The target was a potassium transporter, or possibly one domain of it. Its sequence: MTQLGIRSESFGAGDQSWLGSRHGTETPKSATLDPAAWTAKTVDGRIKSGEPYAVVSGLAVPYNAAGSGGTNVLAGFVFTDQSVKPGAGNLTFPGIWHGRIILSKLPSTVAADATTTGQFTLEA

The site consisted mostly of loops, together with a short helical stretch and a few hydrophobic strand residues. The starting design, a helical minibinder of 67 residues, had this sequence: MRSPRQKFTRRQLIIYLVWLEQYLSENGIAKTPEERQELFDKVLDQFEPGMTKEVFQALVREFLAAQ

The predicted pose of the binder on its target:
């Protein structure tokens, strides 16, 4: 078994155990991020599937419940692992904006009562 | 009086706000919205386009220490 095979699956989907069902995965919404805002969520050159995001003036940024200016309003979840190259410009990625979400399996904390513009069932 | 925010684009300001909020959250620092906005403007007054996240967060640290 080679790392290319494993890496290919990781790059394609990542760990999607946070999805409670396949409903909501057929119509992801395109969103745009700037890697400069995502440095804290970039691990080994990747932003993990399931990272929650907010949208502020058309830019997807990491969701922060303690934030202000819209960063504390959950818009969606990163659907698949996103590769971030050094010096990369903006990335367009598929975002999950509705569906059943298993909160305990997310890479970052989201409360069951999170304020959101999405259509989620947020399950503990 | 001119706002220190005038040096920056809207996209830059969004990124810098994320950097501020991330620093506060990581360090367990609670600020009211008014205190957060005042801190943001103080930091932006000393910050210039092209400076790094590390410089931005060092300024945050210095202004917090001066309070």
């Amino acid at each position: 078994m080679t790392q290319l095979g494993i890496r290919s699956e990781s790059f394609g989907a990542g760990d999607q155990s946070w999805l409670g069902s396949r409903h909501g995965t057929e119509t992801p919404k395109s969103a745009t991020l700037d890697p400069a805002a995502w440095t804290a969520k970039t691990v080994d050159g990747r932003i993990k599937s399931g990272e929650p995001y907010a949208v502020v003036s058309g830019l997807a940024v990491p969701y922060n419940a303690a934030g202000s200016g819209g960063t504390n309003v959950l818009a969606g979840f990163v659907f698949t692992d996103q590769s971030v190259k050094p010096g990369a410009g903006n990335l367009t990625f598929p975002g999950i904006w509705h569906g059943r979400i298993i909160l305990s399996k997310l890479p970052s904390t989201v409360a069951a009562d999170a304020t959101t513009t999405g259509q989620f069932t947020l399950e503990a | 009086m001119r706002s220190p925010r005038q040096k920056f684009t809207r996209r830059q300001l969004i990124i810098y706000l994320v950097w501020l909020e991330q620093y506060l959250s990581e360090n367990g620092i609670a600020k009211t919205p008014e205190e957060r906005q005042e801190l943001f403007d103080k930091v932006l007054d000393q910050f210039e386009p092209g400076m790094t996240k590390e410089v931005f967060q060092a300024l945050v640290r210095e202004f917090l220490a001066a309070q």

The binder's first helix lay across target Val56, Leu59, Val61, Ala36 and Ala37, and reached the target loop running from Asn64 to Asn72. All structures and outcomes here were computed, not measured, and real binding may differ. Each step made substitutions in the best binder design so far.

Step 1 combined Glu21Asn, Gln22Lys and Arg36Thr. Glu21 had hydrogen-bonded to target Ser68 and Thr71, Gln22 had rested on target Ala40, and Arg36 had bonded to target Ser68 and the Ala66 backbone. The variant badly underperformed the start in silico and could not be placed reliably on the target. Disrupted loop bonds were a plausible cause, though no single substitution could be blamed.

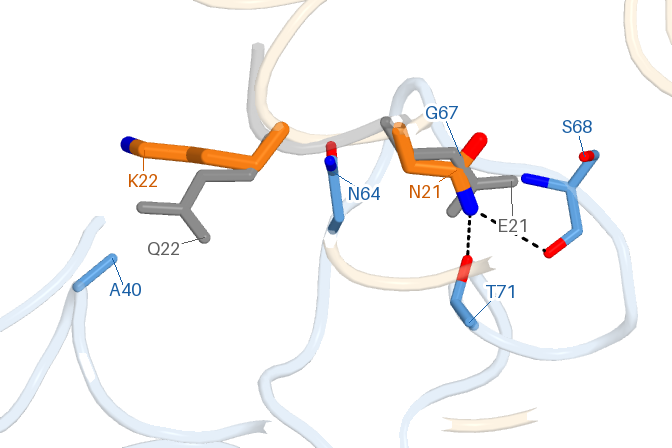
Glu21Asn and Gln22Lys near target Ala40, Asn64, Gly67, Ser68 and Thr71, with old side chains gray, new ones orange and target residues blue. These views use one predicted model apiece and draw its polar contacts as dashes; the text goes by what most predictions agree on, which may be fewer bonds.

Step 2 made Leu17Met, Glu26Ala and Gln46Arg. Leu17 had grazed target Ser68, Glu26 had grazed target Ala40, and Gln46 had no lasting contact. Predicted binding was essentially unchanged, and the substitutions were dropped. None of the new residues engaged the target, and binder Gln22 lost its packing on target Ala40, which suggested that these contacts mattered little.

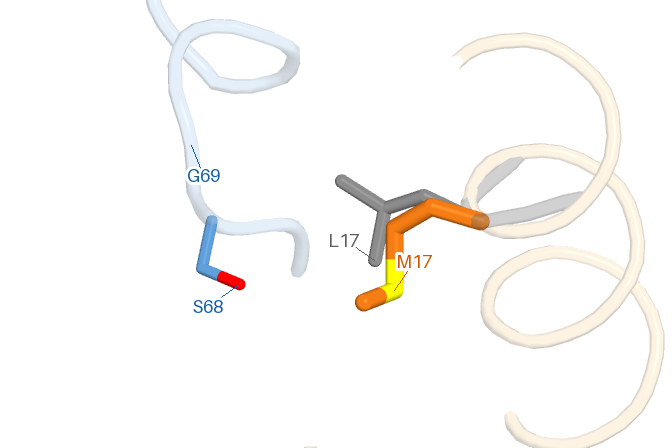
Leu17Met beside target Ser68 and Gly69.

In step 3, Arg10Glu reversed the charge of a residue that lightly touched target Ser57. This was predicted to destabilize the complex severely. No dependable binding arrangement emerged, a result that so faint a contact did not explain.

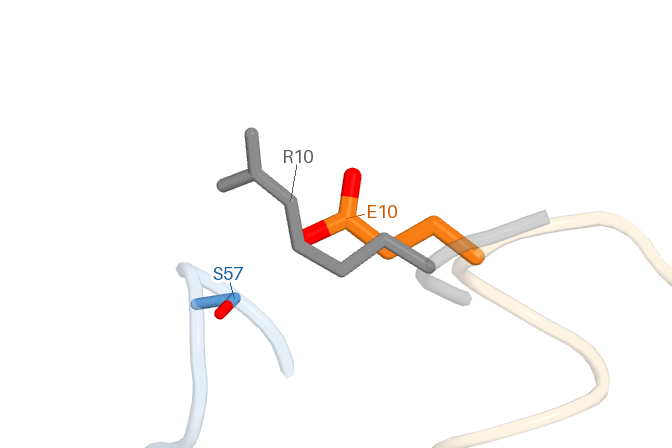
Arg10Glu beside target Ser57.

Step 4 paired Leu17Gln with Val18Met. Leu17 had brushed target Ser68, while Val18 had nestled against target Ala37 and Val61. The variant was expected to be a far weaker binder, and its position on the target was uncertain. Methionine may have been too long for the space valine filled, but its effect was not separated from that of Leu17Gln.

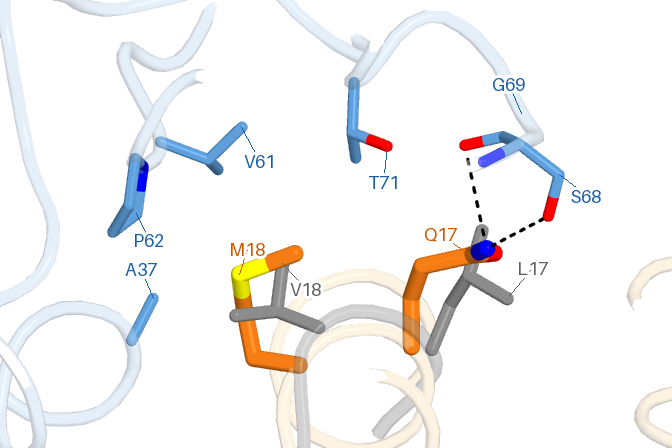
Val18Met and Leu17Gln among target Ala37, Val61, Pro62, Ser68, Gly69 and Thr71.

Step 5 made Gln22Asp, where glutamine had lain against target Ala40. It outperformed the start in silico and became the best design so far. Asp22 only skimmed target Thr39 and Ala40, and binder Arg36 lost its bond to target Ser68. The contacts did not account for the gain, although a shorter or negatively charged side chain may have suited this spot.

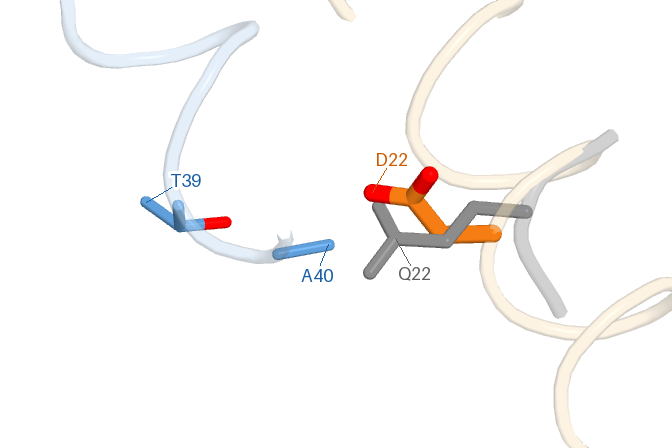
Gln22Asp beside target Thr39 and Ala40.

Step 6 brought together Ser3Pro, Arg10Glu and Phe63Val. Of the old residues, only Arg10 had a steady contact, against target Ser57. The set was predicted to strengthen binding, and all three were carried forward. Glu10 now hydrogen-bonded to target Ser57. Since Arg10Glu had fared so poorly in step 3, its effect apparently depended on Asp22 or the accompanying substitutions, and the new bond could not take the credit alone.

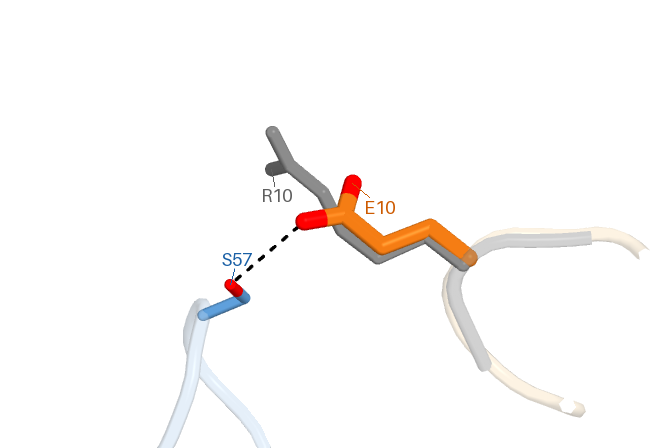
Arg10Glu next to target Ser57.

Step 7 tested Glu21Leu. The glutamate had packed against target Gly67 and Thr71 and hydrogen-bonded to target Thr71 and the Ser68 backbone. The substitution was expected to hurt greatly, and no trustworthy complex was modelled. Leucine's side chain cannot accept hydrogen bonds, so the binder had probably lost its anchor in the loop.

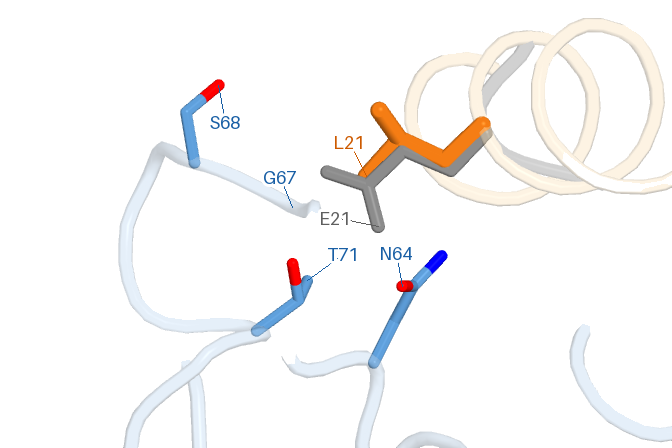
Glu21Leu, laid onto the earlier design's pose, with target Asn64, Gly67, Ser68 and Thr71.

In step 8, Arg36Leu replaced a second-helix residue that bonded to the backbone of target Ala66 and leaned on target Gly67. The variant underperformed the best design so far in silico. Leu36 made only glancing contact with target Ala66, Gly67 and Ser68, and binder Ile15 lost its packing on target Ala37. Leucine seemed to give up a hydrogen bond without supplying close packing in return.

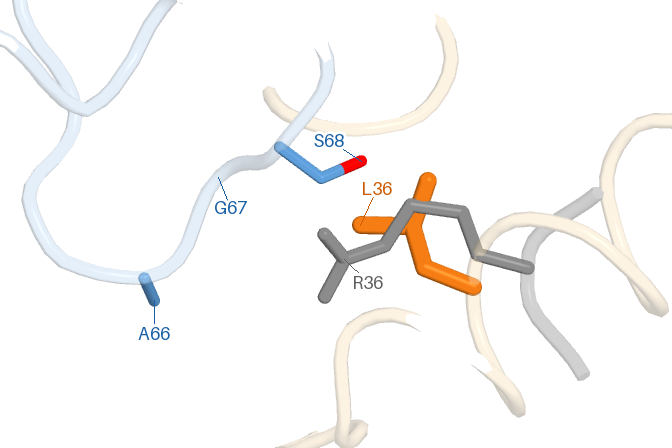
Arg36Leu beside target Ala66, Gly67 and Ser68.

Step 9 made Ser25Leu, at a serine that hydrogen-bonded to target Asn64. The modelled complex was about as stable as before, and serine was retained. Leu25 scarcely reached target Asn64, so that bond appeared dispensable.

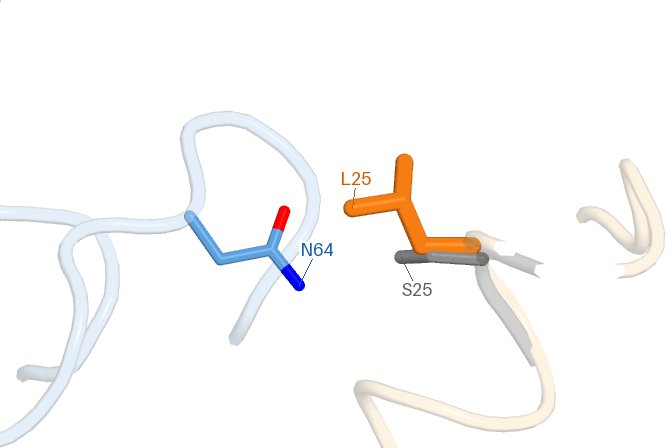
Ser25Leu beside target Asn64.

Step 10 combined Glu10Pro, Leu17Arg and Glu26Asp. Glu10 had bonded to target Ser57, Leu17 had skimmed target Ser68, Gly69 and Thr71, and Glu26 had brushed target Ala40. Together they were predicted to weaken binding. Arg17 bonded to target Ser68 and packed against target Gly69, and binder Arg36 gained packing on target Ala66, but Pro10 and Asp26 held no contact. Proline may have disturbed the first helix enough to outweigh the added contacts.

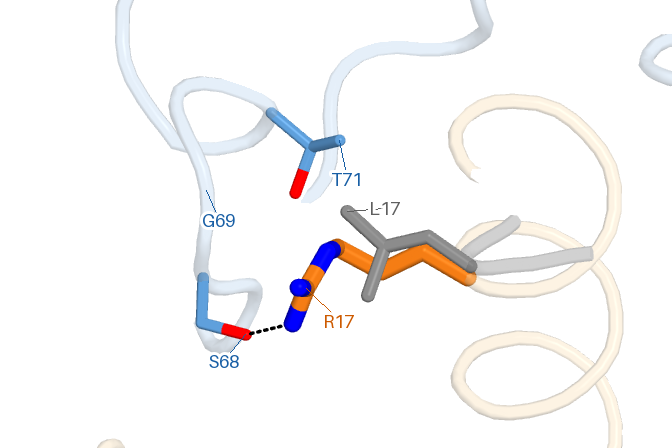
Leu17Arg beside target Ser68, Gly69 and Thr71.

Step 11 introduced Arg11Ala, Ile14Ala and Arg36Val. Arg11 had lain on target Leu59 and bonded to target Asn90, Ile14 had covered target Val56, and Arg36 had held target Ala66 and Gly67. A much weaker binder was expected. The alanines kept their hydrophobic partners and binder Ile15 reached target Leu59, but Val36 merely grazed target Ser68. Hydrogen bonds to target Asn90, Ala66, Ser57 and Asn64 disappeared, and their combined loss was a likely cause.

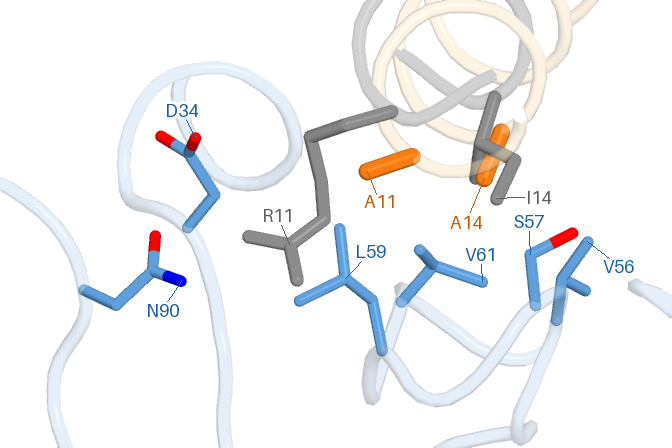
Ile14Ala and Arg11Ala among target Asp34, Val56, Ser57, Leu59, Val61 and Asn90.

Step 12 joined Asp22Met with Arg36Thr. Asp22 had lightly touched target Thr39 and Ala40, while Arg36 had engaged target Ala66 and Gly67. The pair was predicted to destabilize the complex greatly, leaving no reliable placement. As in step 1, a long side chain at position 22 came with threonine at 36, so either could have been responsible.

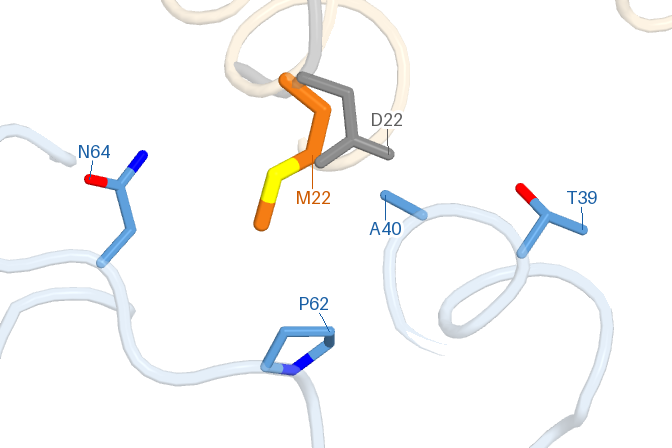
Asp22Met near target Thr39, Ala40, Pro62 and Asn64.

In step 13, Arg11Tyr replaced the arginine that met target Leu59 and Asn90. This was expected to hurt binding. Yet Tyr11 preserved both interactions and added packing and a hydrogen bond with target Asp34, so the contacts alone did not explain the result. Arginine's positive charge may have been more useful near that aspartate.

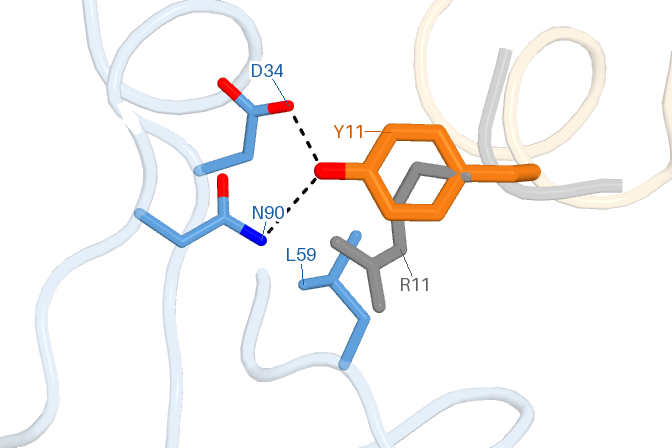
Arg11Tyr beside target Asp34, Leu59 and Asn90.

Step 14 paired Ile14Val with Arg36Ile. Ile14 had rested on target Val56, and Arg36 had contacted target Gly67 and the Ala66 backbone. The pair was predicted to stabilize the complex, giving a new best design so far. Val14 packed against target Val56 and Leu59, and Ile36 against target Gly67 and Ser68. Target Ser68 also gained hydrogen bonds with binder Glu21 and Gln37 and packing from binder Pro33, while binder Glu10 and Ile15 let go of target Ser57 and Ala37, respectively. The second helix may have settled more closely on the loop, something not seen with leucine or valine at position 36, but neither substitution was tested alone.

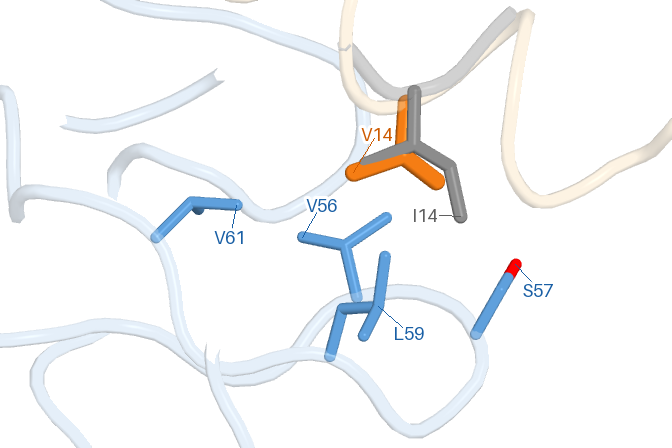
Ile14Val among target Val56, Ser57, Leu59 and Val61.

Step 15 made Val14Ile, Glu21Asp and Gln37Glu. Val14 had touched target Val56 and Leu59, Glu21 had bonded to target Ser68 and Thr71, and Gln37 had bonded to target Ser68. In silico, the variant underperformed by a wide margin. Ile14 kept only target Val56, Asp21 kept only target Thr71, and Glu37 disengaged. Binder Pro33 and Ile36 also lost loop contacts, although Glu10 regained target Ser57. Aspartate's shorter reach and the new charge at position 37 may both have loosened the hold on the loop.

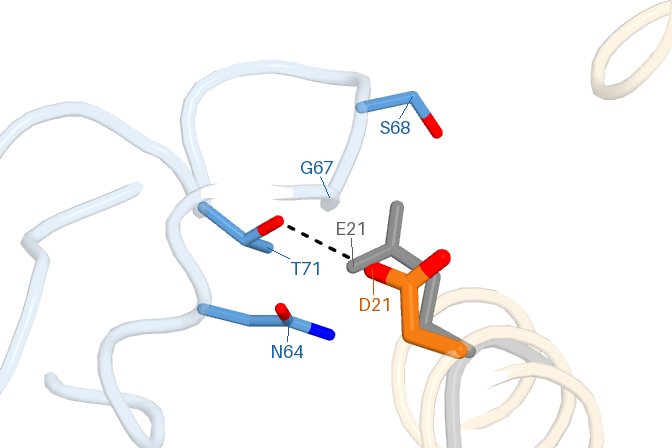
Glu21Asp near target Asn64, Gly67, Ser68 and Thr71.

Step 16 combined Arg11Tyr, Glu21Thr and Lys53Asn. Arg11 had contacted target Leu59 and Asn90, Glu21 had held target Gly67, Ser68 and Thr71, and Lys53 had bonded to target Thr39. These substitutions were predicted to weaken binding sharply, and no credible complex formed. Losing Glu21 was a likely contributor, though Arg11Tyr had already been unfavorable alone.

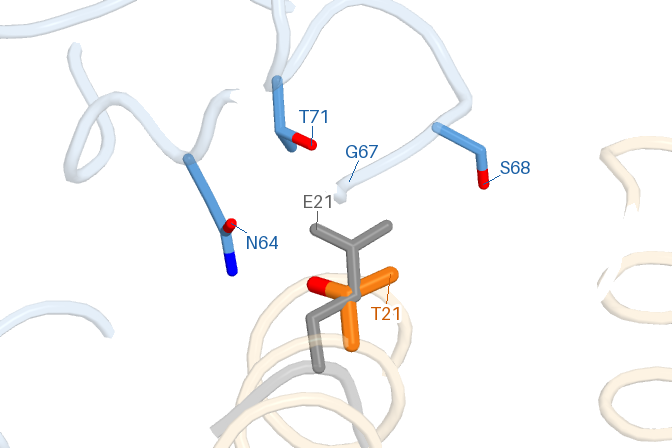
Glu21Thr near target Asn64, Gly67, Ser68 and Thr71.

The best design overall came from step 14 and far outperformed the start in silico, with a confidently predicted interface. It carried Ser3Pro, Arg10Glu, Ile14Val, Gln22Asp, Arg36Ile and Phe63Val: MRPPRQKFTERQLVIYLVWLEDYLSENGIAKTPEEIQELFDKVLDQFEPGMTKEVFQALVREVLAAQ

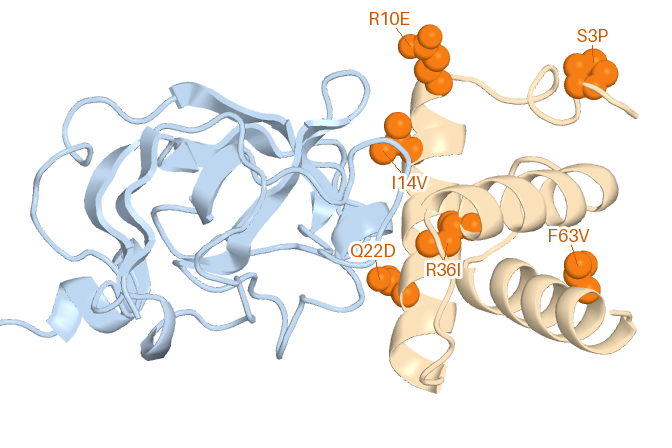
The whole final complex, with the target pale blue, the binder pale orange and side chains that differ from the start as orange spheres.

The predictions favored a binder that held both the target's Gly67 to Thr71 loop segment and its hydrophobic patch. At the loop, binder position 21 was best served by glutamate's reach and hydrogen bonding, supported by packing from Pro33 and Ile36 and a neutral amide at Gln37. On the patch, compact valines at binder positions 14 and 18 covered target Val56, Leu59, Ala37 and Val61, with binder Ile15 alongside. Arg11 was preferred to tyrosine beside target Leu59 and Asn90, while binder Trp19 and Lys53 donated hydrogen bonds to the target's Ala36 backbone and Thr39, respectively. Aspartate was favored over glutamine at binder position 22, and position 25 tolerated leucine. The clearest thing to avoid was replacing Glu21, since every variant that did so fared far worse. Leucine at 36 was also disfavored, as were, on the weaker evidence of combined substitutions, proline at 10, methionine at 18, lysine or methionine at 22, and threonine or valine at 36.